The starting design was a helical minibinder of 88 residues, modelled against a PEP-CTERM protein-sorting domain-containing protein from Roseateles.

Target sequence: MNRKSILALAALTLAGAAQAATYNFTGSFDTAPTATVLNGSFSFDDAVVSAGGFDGDFGLTSLSFSFQGQTYTLAQATDPYVKFEGGTLTGPNGRFATQGGGAVDLFSNFGASNFNYAINGIDQGGTLSISAVPEPESYALMLGGLGVVGFLARRRKLI

Starting binder sequence: SEELEKVLEEIKEAFNEKQLEIIFDALENVLKNIETISEEEFKKRMSQAYWKVRKASGNGNKLSEEQKEIFKEFFEILLEMVKEAKAQ

The binder laid its third helix across the target's strands, with Q48 and W51 against target F107. Binder Y50, together with F71, K72 and F75 of the fourth helix, gathered around F110 in a target loop. Around these contacts, basic side chains of the binder paired with the target's D30, D57 and D79. All structures and changes in binding described here were computed, not measured. Each mutant was made from the parent sequence, meaning the best design up to that point, and compared with it.

The first mutant, Q48I, replaced a third-helix glutamine that rested on target F107. It scored about level with the parent sequence and was not kept. Isoleucine rested on the same ring, and binder K72 gained a salt bridge to target D55. A more hydrophobic side chain apparently added little to a contact that glutamine already made.

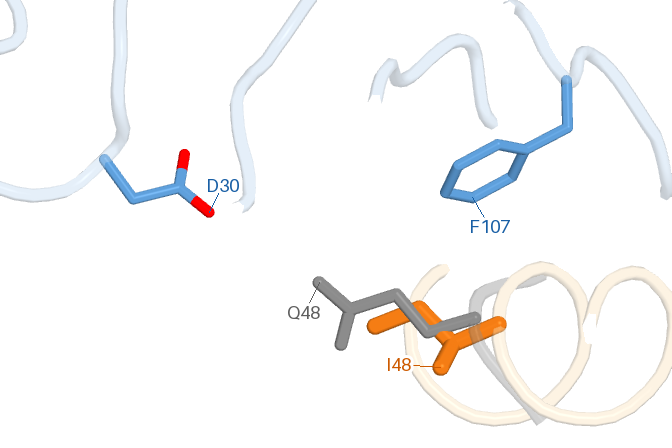
Binder edit Q48I beside target D30 and F107, with the old side chain gray, the new one orange and target residues blue. Dashes in these pictures mark polar contacts in a single prediction; some don't hold up in repeat predictions, and the text doesn't count them.

K62R changed a binder loop lysine that formed a salt bridge with target D79. By the score this mutant was inferior, so lysine stayed. The arginine only grazed D79, and binder K72 lost its contact with target F110. Although both side chains are positive, the broad guanidinium group may have fitted this spot less well than lysine's compact amine.

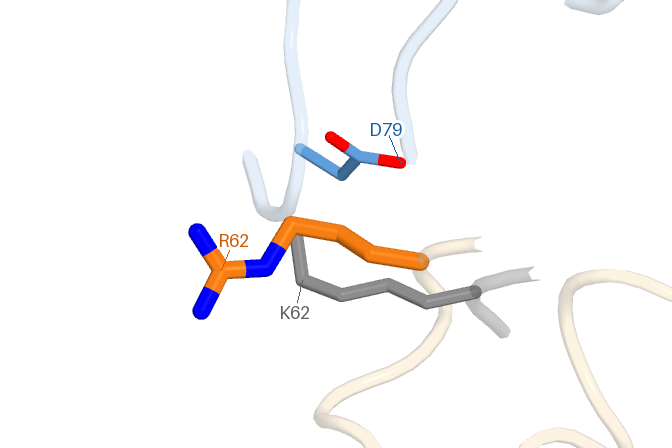
K62R in the binder loop, shown with target D79.

In the fourth helix, K68N replaced the lysine that paired with target D57. The mutant was superior by the score and became the parent sequence. Asparagine made no lasting contact with the target, but binder S47 gained hydrogen bonds to target N109 and N114. Binder R54 lost its hydrogen bond to target Y81 and came near the similarly charged target R95. Giving up the salt bridge may have let the third helix settle differently, a reminder that an edit can act far from its own position.

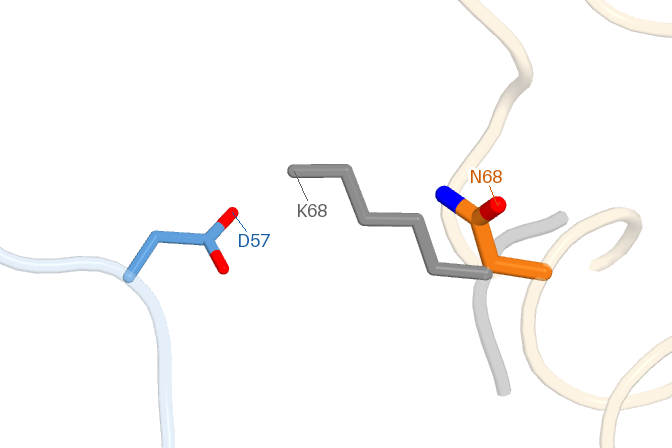
Binder edit K68N, shown with target D57.

W51F put a smaller ring in the third helix, where tryptophan lay against target D105, F107 and N116. The score hardly moved, and tryptophan was retained. Phenylalanine covered the same residues, while binder K55 gained a salt bridge to target D123 and binder R54 moved clear of target R95. The smaller aromatic group seemed sufficient for this patch.

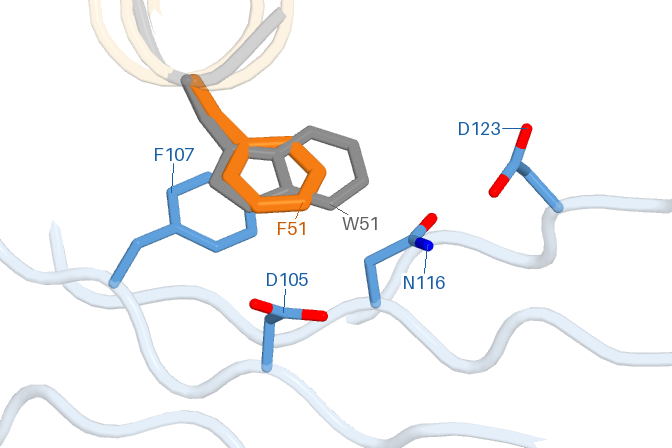
W51F on the binder, with target D105, F107, N116 and D123.

K43R/Y50F altered two third-helix residues, a lysine touching target G111 and a tyrosine lying on target N109 and F110. The pair proved superior by the score, and both edits were carried forward. R43 hydrogen-bonded to the backbone of target F110, and F50 kept the tyrosine's packing. Hydrogen bonds from binder K44 to target N114 and from binder S47 to target N109 were lost, as was the close approach of binder R54 to target R95. Arginine's new bond may have helped, but this mutant could not separate the two edits.

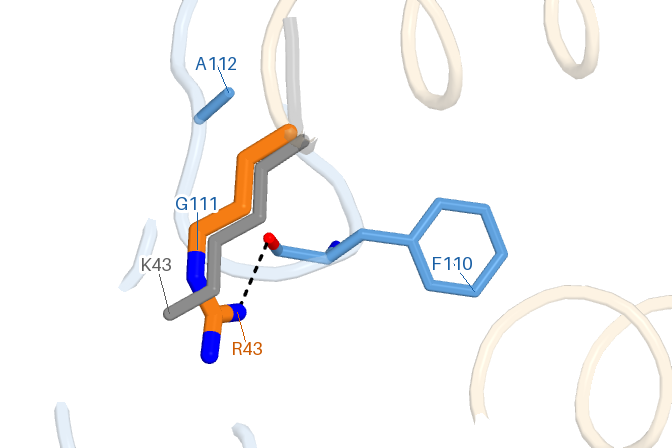
The binder's K43R edit, with target F110, G111 and A112.

R43D reversed the charge of the arginine that had bonded to the backbone of target F110. The result was far inferior by the score and was discarded. No reliable binding pose emerged, so new contacts could not be assigned. Aspartate is short and cannot donate a hydrogen bond to a backbone carbonyl, which plausibly made it a poor substitute for either arginine or lysine.

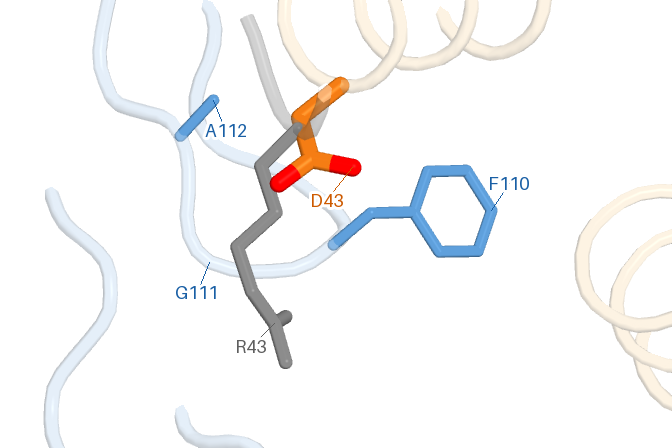
Binder edit R43D near target F110, G111 and A112.

S47N enlarged a third-helix serine that hydrogen-bonded to the backbone of target N109. The score rated this mutant superior, and N47 joined the parent sequence. Asparagine bonded to the backbone of target F107, N109 and A112 and to the side chains of N109 and N114, while nestling against F107, S108, N109 and A112. Its amide reaches farther than serine's hydroxyl and offers separate donor and acceptor groups, which probably suited the polar atoms lining this site.

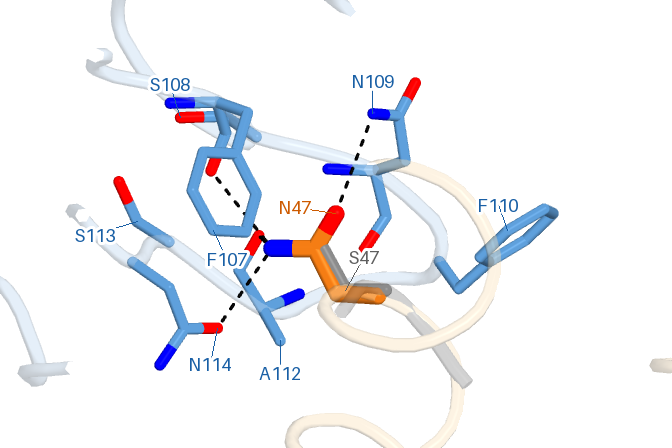
S47N on the binder, among target F107, S108, N109, A112 and N114.

K55R/K62N edited two salt-bridging lysines, one in the third helix facing target D123 and one in the loop facing target D79. This mutant was comparable to the parent sequence by the score, and neither edit was adopted. R55 maintained the bridge to D123, whereas N62 had no persistent partner. The D79 bridge therefore looked dispensable, unless R55 made up for it, so its loss alone may not explain the earlier K62R result.

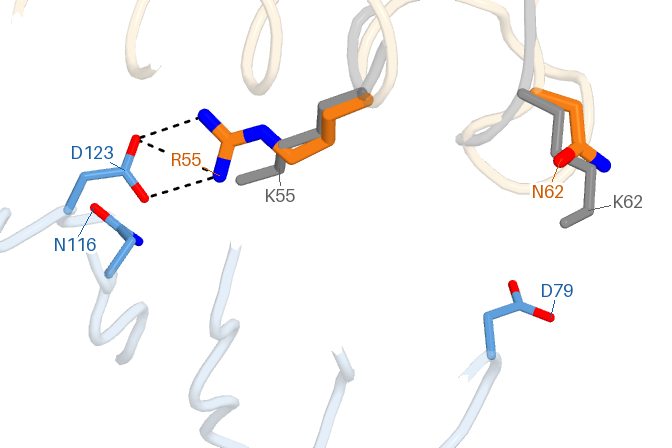
Binder edits K55R/K62N, with target D79, N116 and D123.

G60E placed an acidic side chain on a loop glycine that only brushed target D79 and R95. The score was essentially unchanged, and glycine remained. Glutamate made marginal contact with D79 and formed no salt bridge with R95. It probably lay too far from either for its charge to matter.

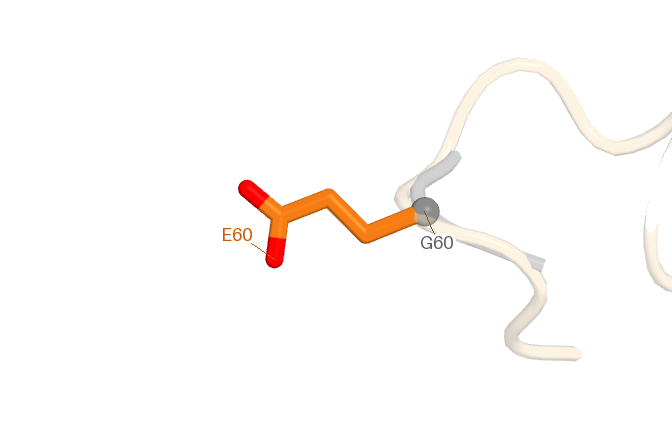
G60E in the binder loop, with no target residue near enough to be drawn.

F50Q/N61Y replaced both the helix phenylalanine lying on target N109 and F110 and a loop asparagine resting on target R95. By the score, the combination was greatly inferior, and it was dropped. The binder could not be placed on the target with confidence. Loss of the ring beside F110 was a plausible cause, although a bulky tyrosine in the loop could also have contributed.

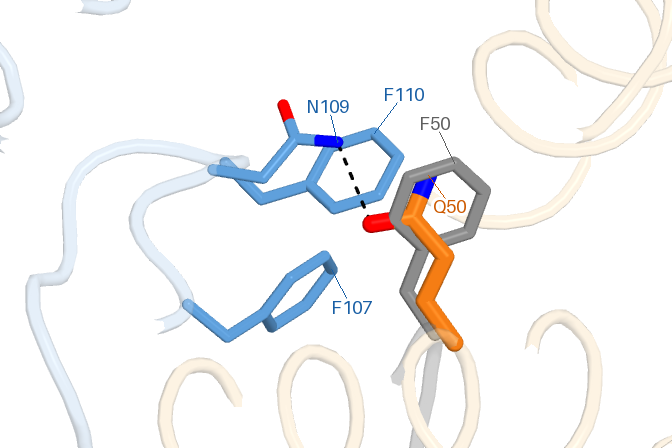
The binder's F50Q edit, with target F107, N109 and F110.

N47Y introduced a large aromatic group where asparagine had hydrogen-bonded to target F107, N109, A112 and N114. This mutant scored as far inferior, leaving N47 in place. Tyrosine touched only A112, and binder R43 lost its bond to the target backbone, although binder K72 regained contact with target F110. The ring was probably too large for the polar niche that had accommodated serine and asparagine.

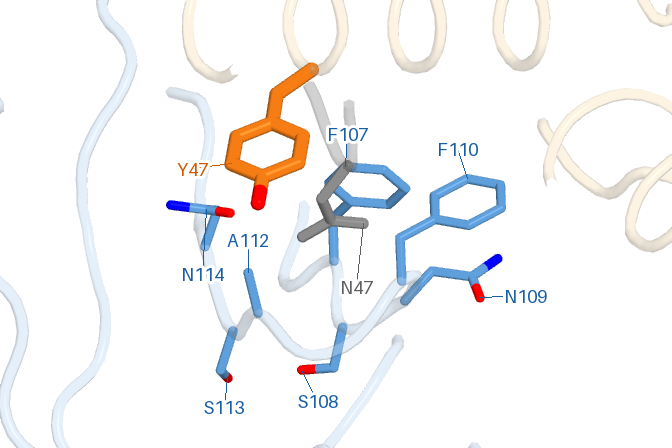
Binder edit N47Y beside the target stretch from F107 to N114.

R54T shortened a third-helix arginine that by now only skimmed target Y81, F107 and N109. Mutant and parent sequence scored about the same, so the edit was not taken up. Threonine made no stable target contact. The arginine had apparently been contributing little, despite the salt bridge and hydrogen bond it made in the starting design.

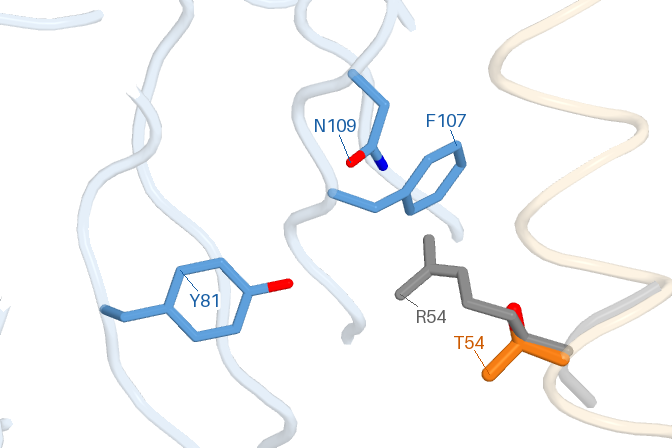
R54T on the binder, with target Y81, F107 and N109.

Q48E gave a negative charge to a glutamine that, in this parent sequence, lightly touched target D30 and F107. The outcome was neither superior nor inferior by the score, and glutamine stayed. Glutamate lay against F107 but also close to the negative D30. Added packing may have offset the repulsion, or, as Q48I also suggested, the position may simply have been tolerant.

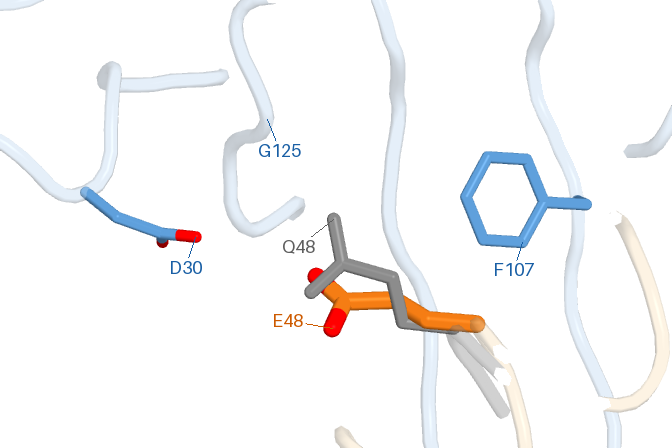
Binder edit Q48E, with target D30, F107 and G125.

F50S exchanged the ring lying on target N109 and F110 for a small hydroxyl-bearing side chain. It was inferior by a wide margin in the score and was rejected. Serine hydrogen-bonded to N109, and new bonds linked binder W51, R54 and G60 to target N116, S108 and R95, respectively. However, binder R43 lost its backbone bond to target F110, and binder N47 lost its hold on target F107. Scattered polar contacts seemingly could not replace a ring that both covered the target and helped position its neighbours.

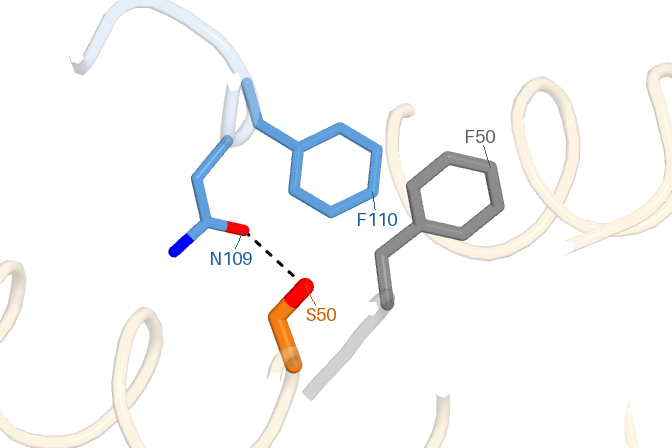
F50S on the binder, beside target N109 and F110.

R54H put histidine in place of the arginine at the fringe of target Y81, F107 and N109. The score showed no appreciable difference, and the parent sequence stood. Histidine found no regular partner, and binder N61 came away from target R95. As with threonine, the result suggested that this interface depended little on position 54.

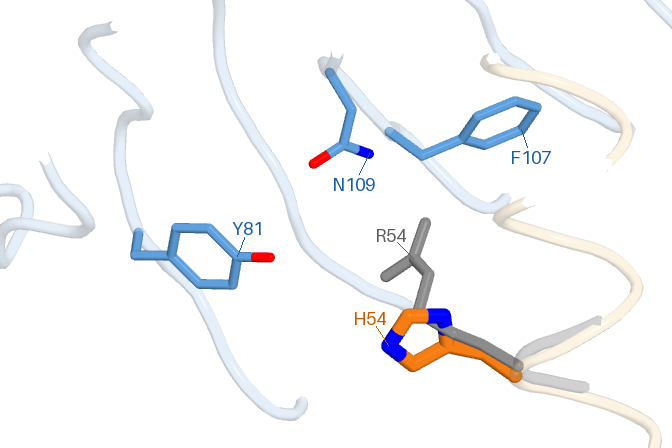
Binder edit R54H, with target Y81, F107 and N109.

N47D swapped the amide bonded to target F107, N109, A112 and N114 for a carboxylate of similar shape. It was on a par with the parent sequence by the score, and asparagine was kept. Aspartate preserved the packing and the hydrogen bonds to N109 and N114, but not those to the backbone of F107 and A112. Set beside serine and tyrosine, it suggested that size and the ability to accept hydrogen bonds mattered more here than the ability to donate them.

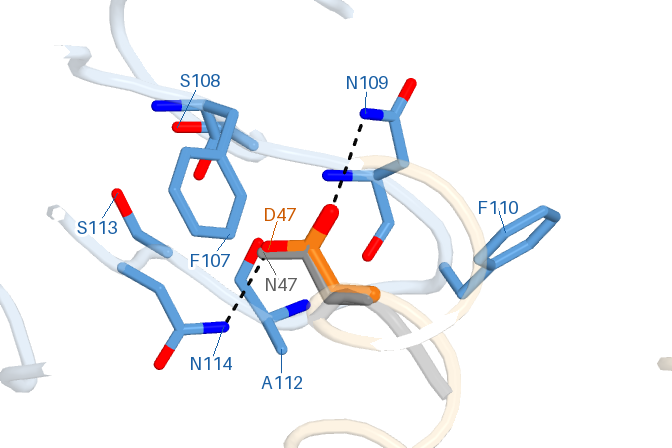
N47D on the binder, among target F107, S108, N109, A112 and N114.

F50Y/R54K restored a hydroxyl to the ring on target N109 and F110 and replaced the arginine that skirted target Y81, F107 and N109. The mutant roughly matched the parent sequence by the score and was not carried forward. Y50 packed as phenylalanine had, K54 just reached Y81, and binder R43 added contact with target G111. Either ring seemed acceptable, hinting that the earlier K43R/Y50F gain owed more to arginine, though neither edit had been isolated.

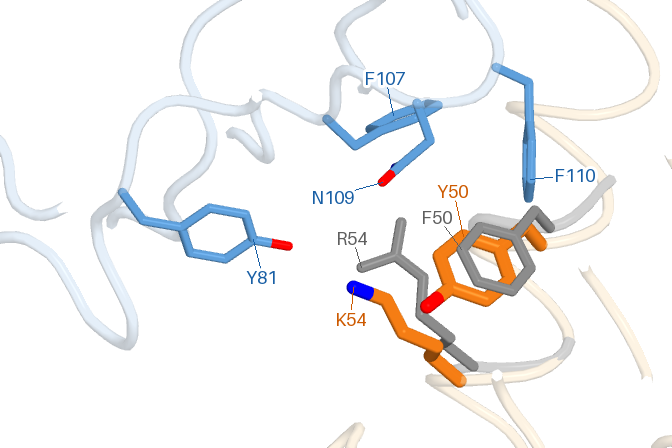
Binder edits F50Y/R54K, with target Y81, F107, N109 and F110.

W51F was made again in the current parent sequence, where tryptophan hydrogen-bonded to target D105 and lay against D105, F107 and N116. The two scored nearly alike, and tryptophan remained. Phenylalanine kept the packing without the hydrogen bond, while binder N47 and N61 lost contact with target S108 and R95, respectively. In both backgrounds, covering this patch appeared to matter more than having the indole nitrogen.

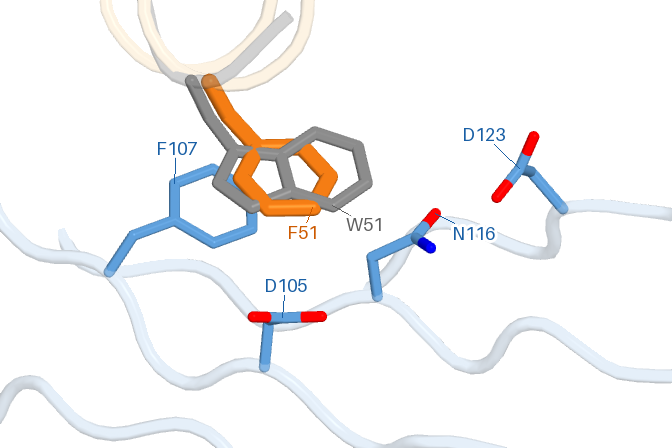
Binder edit W51F, with target D105, F107, N116 and D123.

The best design overall carried K43R/S47N/Y50F/K68N. It was far superior to the starting design by the score, and its interface was predicted with confidence.

Final binder sequence: SEELEKVLEEIKEAFNEKQLEIIFDALENVLKNIETISEEEFRKRMNQAFWKVRKASGNGNKLSEEQNEIFKEFFEILLEMVKEAKAQ

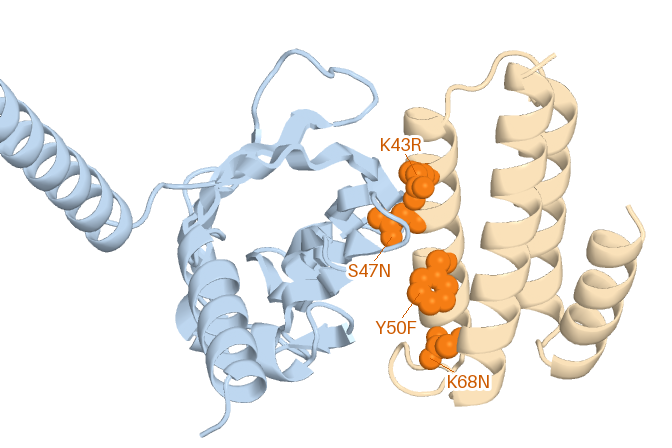
The whole final complex, with the target pale blue, the binder pale orange and the side chains changed by K43R/S47N/Y50F/K68N as orange spheres.

The predictions favored a binder whose third helix fitted closely against the target from F107 to N114. Binder position 47 did best with a compact polar group, asparagine or aspartate, able to bond to target N109 and N114. Position 50 called for an aromatic ring, phenylalanine or tyrosine, which joined binder F71 and F75 around target F110. Position 43 suited a long basic side chain, with arginine reaching the F110 backbone. At position 51, either tryptophan or phenylalanine covered target D105, F107 and N116.

Beyond this core, the predictions were largely indifferent to the edits tried at binder positions 48, 54 and 60. Binder K55 and K62 retained salt bridges to target D123 and D79, but such pairs were not always an asset, since asparagine was preferred to the bridging lysine at 68. Predicted binding suffered with arginine at 62, and much more with an acid at 43, a bulky ring at 47 or a small polar side chain in place of the ring at 50.